Biochemist: The target is the ATP-dependent Clp protease adaptor protein ClpS: MPKSIYTVDLVNNPKTVEWEDVDVLTATDDPFSLIVWNDEVNTFEWVIETLMEVCGQTQEQAEQCAMIIHTKGKYAVKRGSYDELKPQCDAITDRGIGATIEILSES

The starting nanobody is: QVQLQESGGGLVQAGGSLRLSCTTSGFTSSSYNLSWFRQAPGEEREFVGAIGRTIGATYYADSVKGRFTISRDNAKNTFYLQMNSLKTEDTAVYYCAARSRPLPRVDRPEDYDYWGQGTQVTVSS

The predicted pose of the binder on its target:
């Protein structure tokens, strides 16, 4: 089973400090990473196909990513805003592959 | 036309070794995921192992891991199953199978489009 380090769901959280929540979300577009996780179920070919169809990678990019995912346990396959990455993350997980969105400030 | 032909089956004593070959024609073997399945009388086909088409990763059923080895010689369009430390439980008809579509699992017979005729392996005690 895939394991997640971090899943971001940027649901509006209008507790009490409106100016802070609203300004931070609208004023900064923090870069995010789409992380794909290794598992022992999905074939390399399925991961490669998924990266090509969902993330728009070339064959060569997808093969390289799949190898790194396998050897390192995970890899950031795309960077972007949350809104760009969320549909892709969902499409990957719908295919049975573990994926999460993480904030780029994480090394 | 895509065709698969197994060879190398036979009678072997437990603890022995045997190498099965699957010769492919009508396609370049590197363009297909290739798998070995086996079937004992009265049982369903059981996944044995596979080799992927792009990176060449190998996959094995737990029951054969460490004893069986899969390889491919693309120049000869031949796919091999090296079976070591054979057990009577390995007695079955062994089939090679091929598919071109990338799919999440290697171990489902219904996902394979082309099948050989099978070769009998009998492991005696």
């Amino acid at each position: 089973m895939p394991k997640s380090i971090y899943t971001v769901d940027l649901v509006n959280n209008p507790k009490t400090v409106e100016w802070e929540d609203v300004d931070v979300l609208t004023a900064t577009d923090d870069p995010f990473s789409l992380i794909v996780w290794n598992d022992e179920v999905n074939t390399f070919e399925w991961v490669i196909e998924t990266l090509m169809e969902v993330c728009g990678q070339t064959q060569e990019q997808a093969e390289q990513c799949a190898m790194i995912i396998h050897t390192k346990g995970k890899y950031a396959v795309k960077r972007g805003s949350y809104d760009e990455l969320k549909p892709q993350c969902d499409a990957i997980t719908d295919r049975g592959i573990g994926a999460t969105i993480e904030i780029l400030s994480e090394s | 036309q895509v065709q698969l032909q197994e060879s190398g089956g036979g009678l072997v004593q437990a603890g022995g070794s045997l190498r099965l070959s699957c010769t492919t024609s009508g396609f370049t073997s590197s363009s297909y995921n290739l798998s070995w399945f086996r079937q004992a009388p009265g049982e369903e086909r059981e996944f044995v192992g596979a080799i992927g088409r792009t990176i060449g990763a190998t996959y094995y059923a737990d029951s054969v891991k460490g004893r069986f080895t899969i390889s491919r010689d693309n120049a000869k369009n031949t796919f091999y199953l090296q079976m070591n430390s054979l057990k009577t439980e390995d007695t079955a008809v062994y089939y090679c199978a091929a598919r071109s579509r990338p799919l999440p699992r290697v171990d489902r017979p219904e996902d394979y489009d082309y099948w050989g005729q099978g070769t009998q392996v009998t492991v005696s005690s």

All structures and binding outcomes here are computed predictions, with nothing measured experimentally.

Numbering sequentially along each chain, what does L103I in the binder's CDR3 do?

Structural biologist: It is inferior to the start by the score. The L103 backbone hydrogen-bonds to target T43, whereas the mutant cannot be placed reliably. Isoleucine branches close to the backbone and may distort this loop.

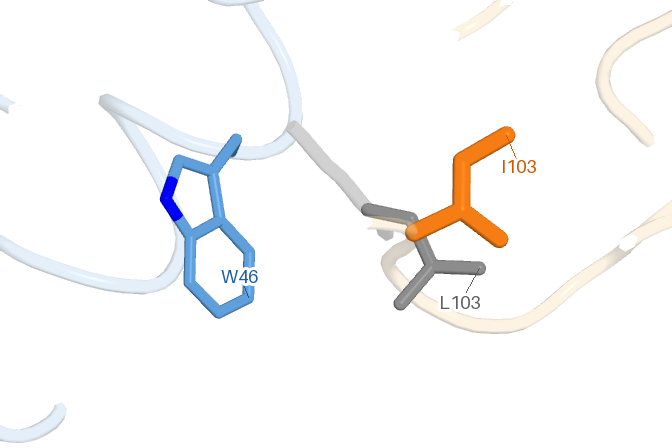
L103I overlaid on the earlier pose near target W46, with the old side chain gray, the new one orange and target residues blue. The close-ups each come from a single predicted structure, whose polar contacts are dashed; the discussion ignores those that don't recur across predictions.

Biochemist: What about T54F in CDR2?

Structural biologist: By the score it is far superior, and it becomes the template for further replacements. Threonine's backbone hydrogen bond to target E45 goes, but phenylalanine still rests against E45 and I48 and also reaches target Q59 and E63, probably covering this helical surface better. Binder Y59 and Y60 gain hydrogen bonds to target E45 and T7, respectively.

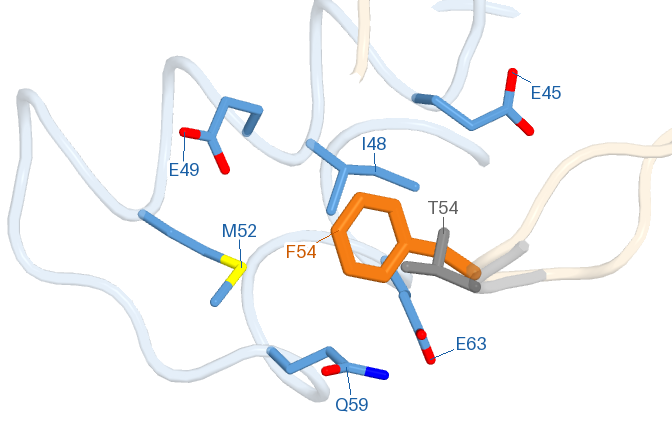
T54F near target E45, I48, Q59 and E63, with the old binder overlaid on the new pose.

Biochemist: And V106L in CDR3?

Structural biologist: That mutant is inferior by the score. Leucine still touches target Y6 and adds T43, but loses valine's backbone hydrogen bond to Y6. Binder L103 and P104 also lose their backbone bonds to target T43, suggesting that the extra bulk displaces the loop.

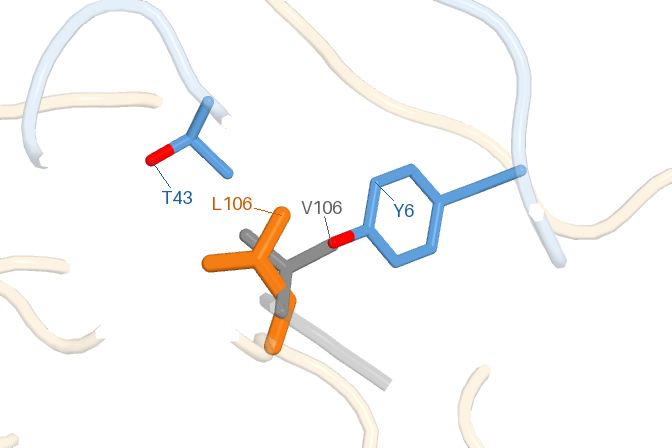
V106L beside target Y6 and T43.

Biochemist: How does F54L compare with the template?

Structural biologist: It is far inferior by the score. Leucine retains target E45 and I48 but no longer reaches Q59 or E63. Being hydrophobic seems insufficient here without the ring's breadth.

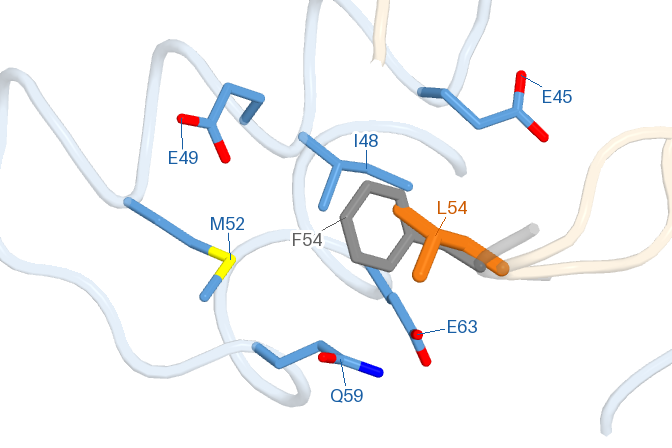
F54L with target E45, I48, Q59 and E63.

Biochemist: What happens with A57L in CDR2?

Structural biologist: By the score, the result is far inferior. Alanine lightly brushes target V8, D9, L10, F44 and E45, while leucine yields no dependable binding arrangement. There is probably too little room for it.

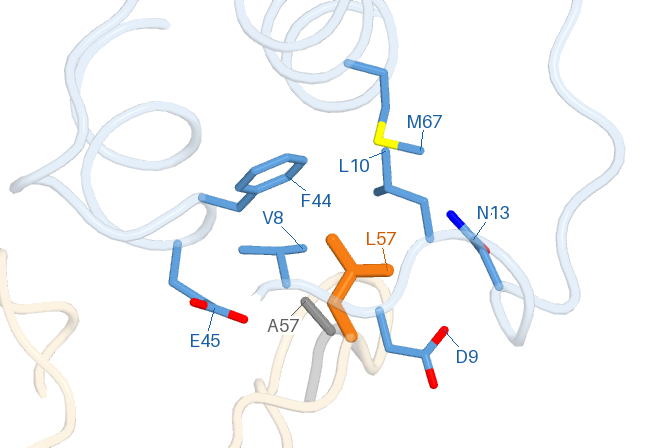
A57L among target V8, D9, L10, F44 and E45.

Biochemist: And G52Y, in the same loop?

Structural biologist: This too is far inferior by the score. Glycine only grazes target E45, and with tyrosine the binder's placement becomes uncertain. The ring may clash, or the loop may need glycine's backbone freedom.

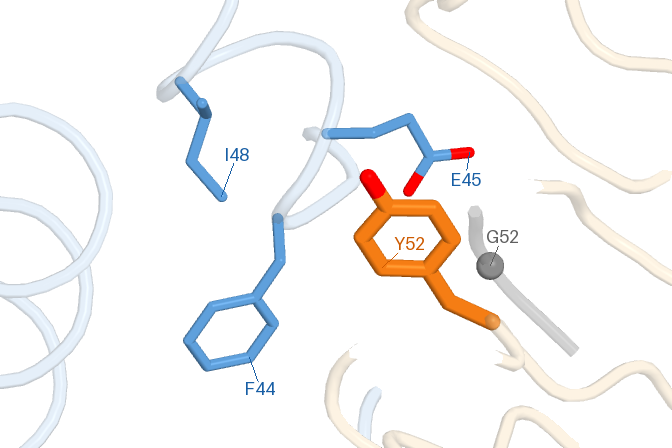
G52Y near target F44, E45 and I48.

Biochemist: What does I55V do in CDR2?

Structural biologist: It is inferior by the score. Valine meets target F44 and E63 just as isoleucine does, but binder Y59 and K65 lose packing against target E45 and T7, respectively. The shorter side chain may alter how the binder sits.

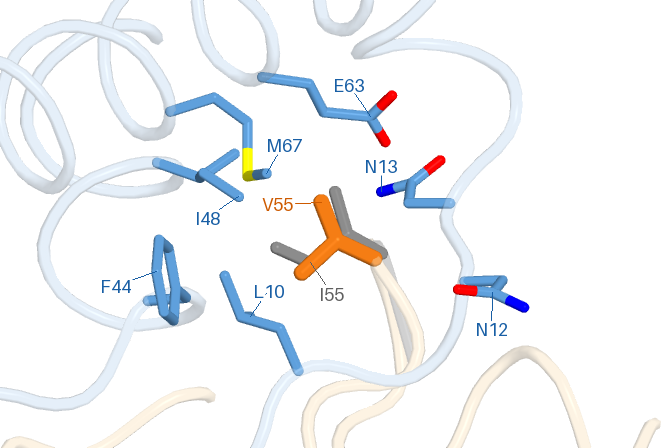
I55V with target F44, I48, E63 and M67.

Biochemist: How does V106Y fare?

Structural biologist: The mutant is far inferior by the score. Tyrosine trades valine's contacts with target Y6 for packing on T43 and a hydrogen bond to E45. The binder shifts, its F47 and Y59 leave target Y6, and its T58 loses a backbone bond to target D9. Those losses apparently outweigh the gains.

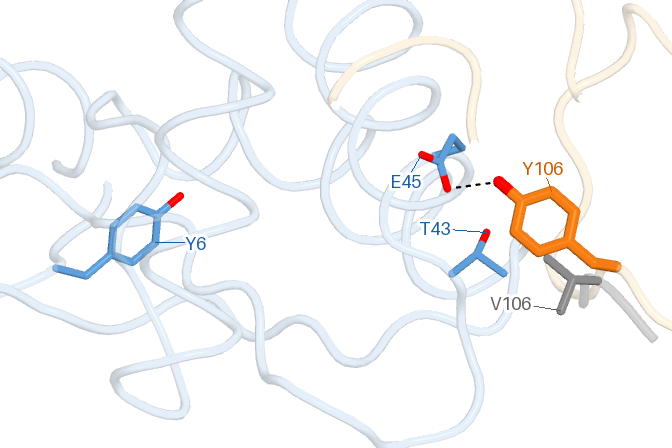
V106Y beside target Y6, T43 and E45.

Biochemist: What about N33R in CDR1?

Structural biologist: By the score it is far inferior. Asparagine sits just within reach of target E45, and arginine gives no trustworthy complex. Although its charge complements glutamate, it may be too long to fit.

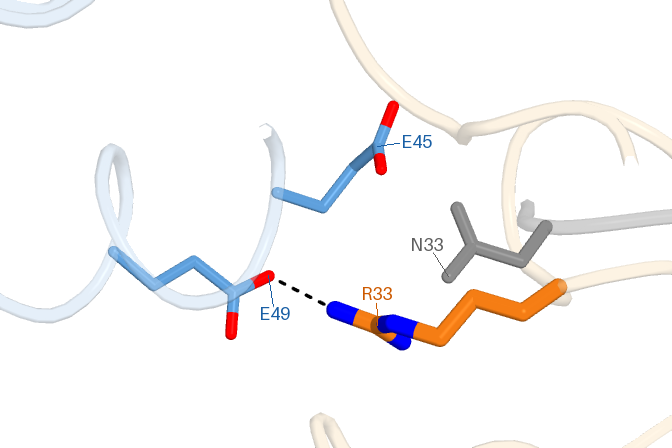
N33R near target E45 and E49.

Biochemist: And R53M in CDR2?

Structural biologist: That replacement is superior by the score and joins F54 in the template. Arginine hardly meets target E45, whereas methionine lies against it, plausibly along the glutamate's nonpolar stem. Binder N33 now packs against and hydrogen-bonds to E45, and binder I55 reaches target I48.

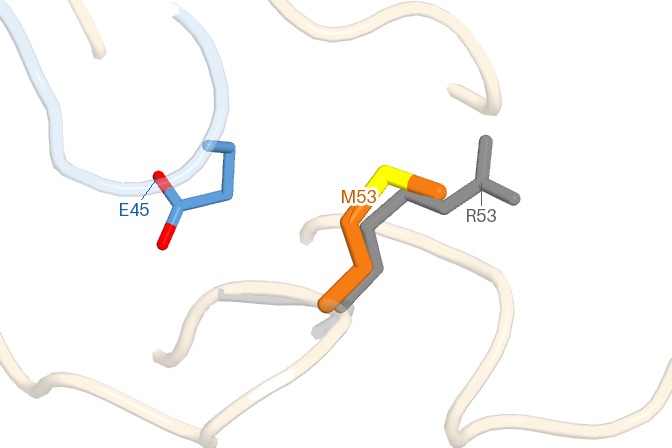
R53M beside target E45.

Biochemist: What comes of T58Y in CDR2?

Structural biologist: It is inferior to the new template by the score. Tyrosine preserves the backbone pairing with target D9 and packs against D9, N12 and N13, but threonine's side-chain hydrogen bond to the D9 backbone disappears. Binder F54 also loses target M52. The added packing seems inadequate compensation.

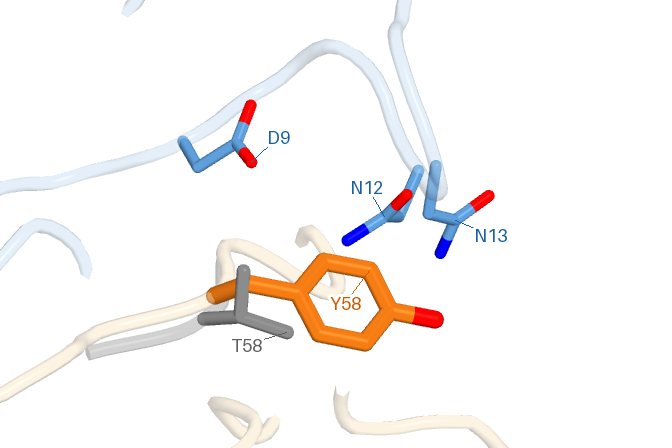
T58Y with target D9, N12 and N13.

Biochemist: How about V106G?

Structural biologist: The mutant is far inferior by the score. Glycine removes the side chain that leans on target Y6, and no reliable pose emerges. Lost packing or a looser loop could be responsible.

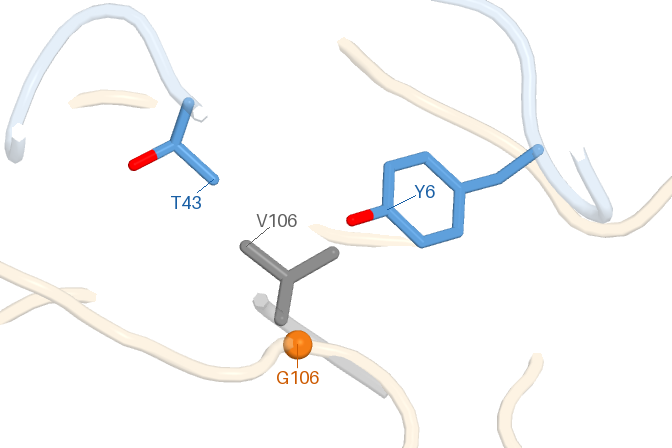
V106G overlaid on the earlier pose near target Y6 and T43.

Biochemist: What is the effect of I55Q?

Structural biologist: By the score, glutamine is far inferior. Isoleucine contacts target F44, I48 and E63, and its backbone bonds to target N13. The mutant has no well-defined placement, perhaps because a polar amide suits this largely hydrophobic patch poorly.

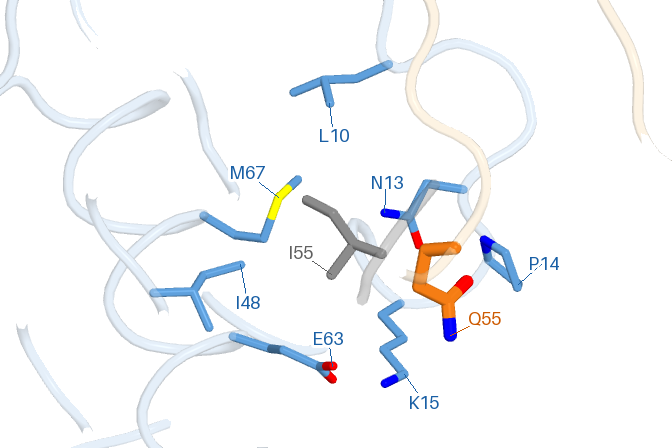
I55Q overlaid on the earlier pose near target N13, I48 and E63.

Biochemist: And L103I on the present template?

Structural biologist: Here it is far inferior by the score. The backbone bond to target T43 survives, but binder N33 loses its hydrogen bond and packing with target E45. As before, isoleucine's branching may disturb the loop and its neighbors.

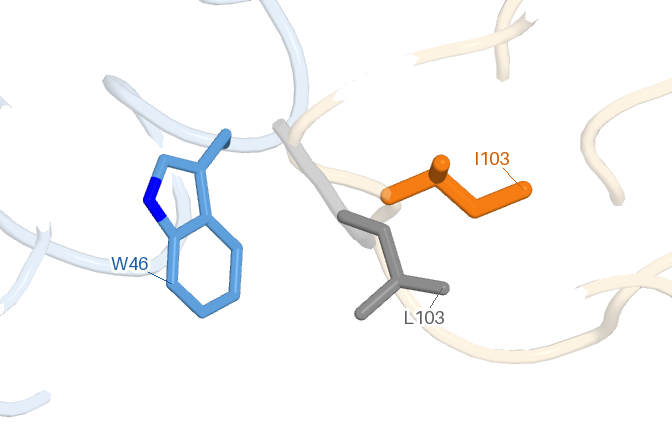
L103I beside target W46.

Biochemist: What does F54R do?

Structural biologist: It is far inferior by the score. Phenylalanine spans target E45, I48, M52, Q59 and E63, while arginine leaves the binding geometry unresolved. Despite its glutamates, this patch appears to prefer a broad nonpolar ring.

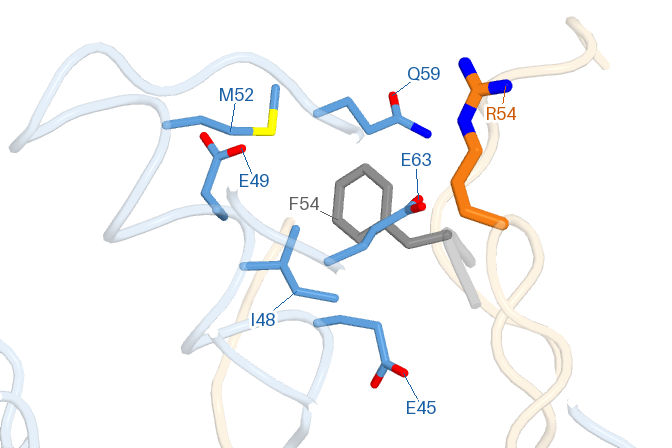
F54R overlaid on the earlier pose near target E45, I48, M52, Q59 and E63.

Biochemist: How does R105T in CDR3 fare?

Structural biologist: By the score it is superior, so it enters the template. Arginine only skims target Y6 and T43, and threonine only skims T43. The contacts do not explain the gain.

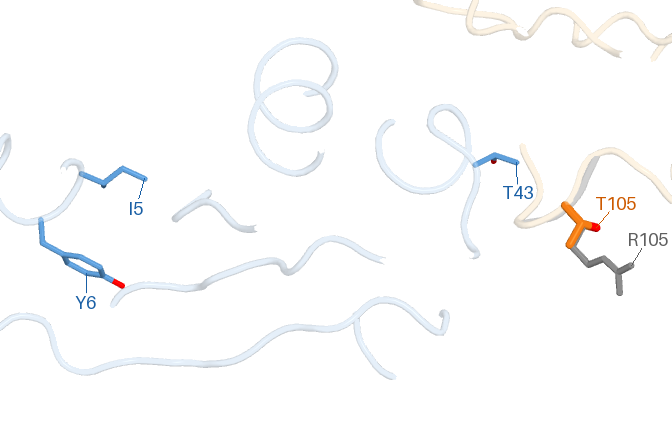
R105T with target I5, Y6 and T43.

Biochemist: And P104T, next to it?

Structural biologist: That mutant is far inferior by the score. Proline rests on target W46 and pairs backbone to backbone with target T43. With threonine the binder cannot be positioned with confidence, suggesting that proline's rigid ring supports both contacts.

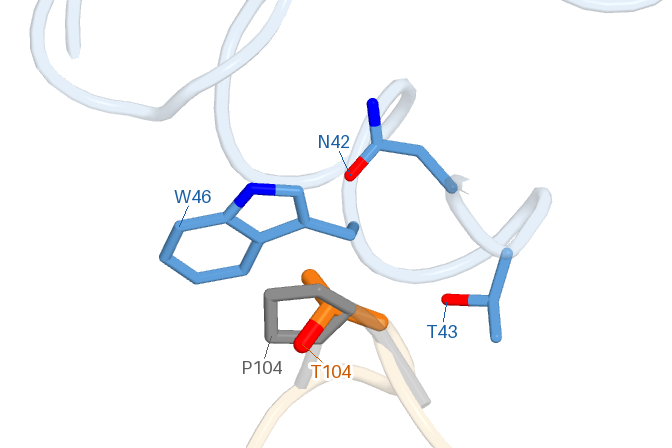
P104T overlaid on the earlier pose near target N42, T43 and W46.

Biochemist: Which design is best overall?

Structural biologist: R53M/T54F/R105T, which is far superior to the start by the score and has a confidently predicted interface. Its sequence is: QVQLQESGGGLVQAGGSLRLSCTTSGFTSSSYNLSWFRQAPGEEREFVGAIGMFIGATYYADSVKGRFTISRDNAKNTFYLQMNSLKTEDTAVYYCAARSRPLPTVDRPEDYDYWGQGTQVTVSS

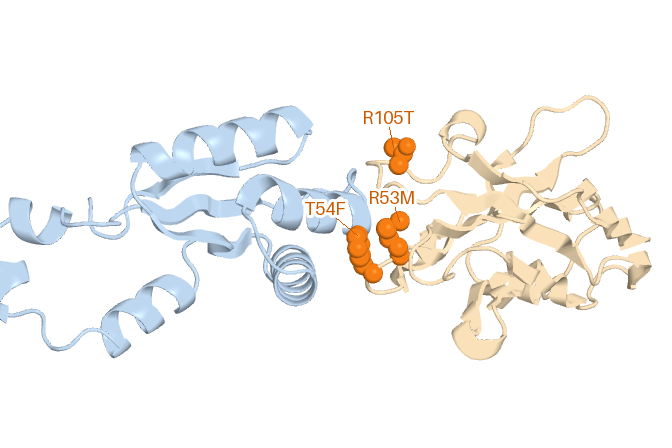
The final complex, with the target pale blue, the binder pale orange and the R53M/T54F/R105T side chains as orange spheres.

Biochemist: What does this target want from a binder?

Structural biologist: The predictions favor a hydrophobic CDR2 against the target's helices: an aromatic ring at binder position 54 reaching across target I48, M52, Q59 and E63, isoleucine at 55 against target F44 and I48, and methionine at 53 against target E45. Binder N33 and Y59 supply hydrogen bonds to that glutamate.

In CDR3, they favor L103 and P104, whose backbones bond to target T43, with the proline against target W46. Threonine is preferred to arginine at binder position 105, and valine to glycine, leucine or tyrosine at 106.

On the binder, they argue against bulk at 52 and 57, tyrosine at 58, a shorter or polar side chain at 55, and arginine at 33, 53 or 54, however acidic the nearby surface. Extra contacts appear to help little when they unsettle the backbone hydrogen bonds to target T43 or D9.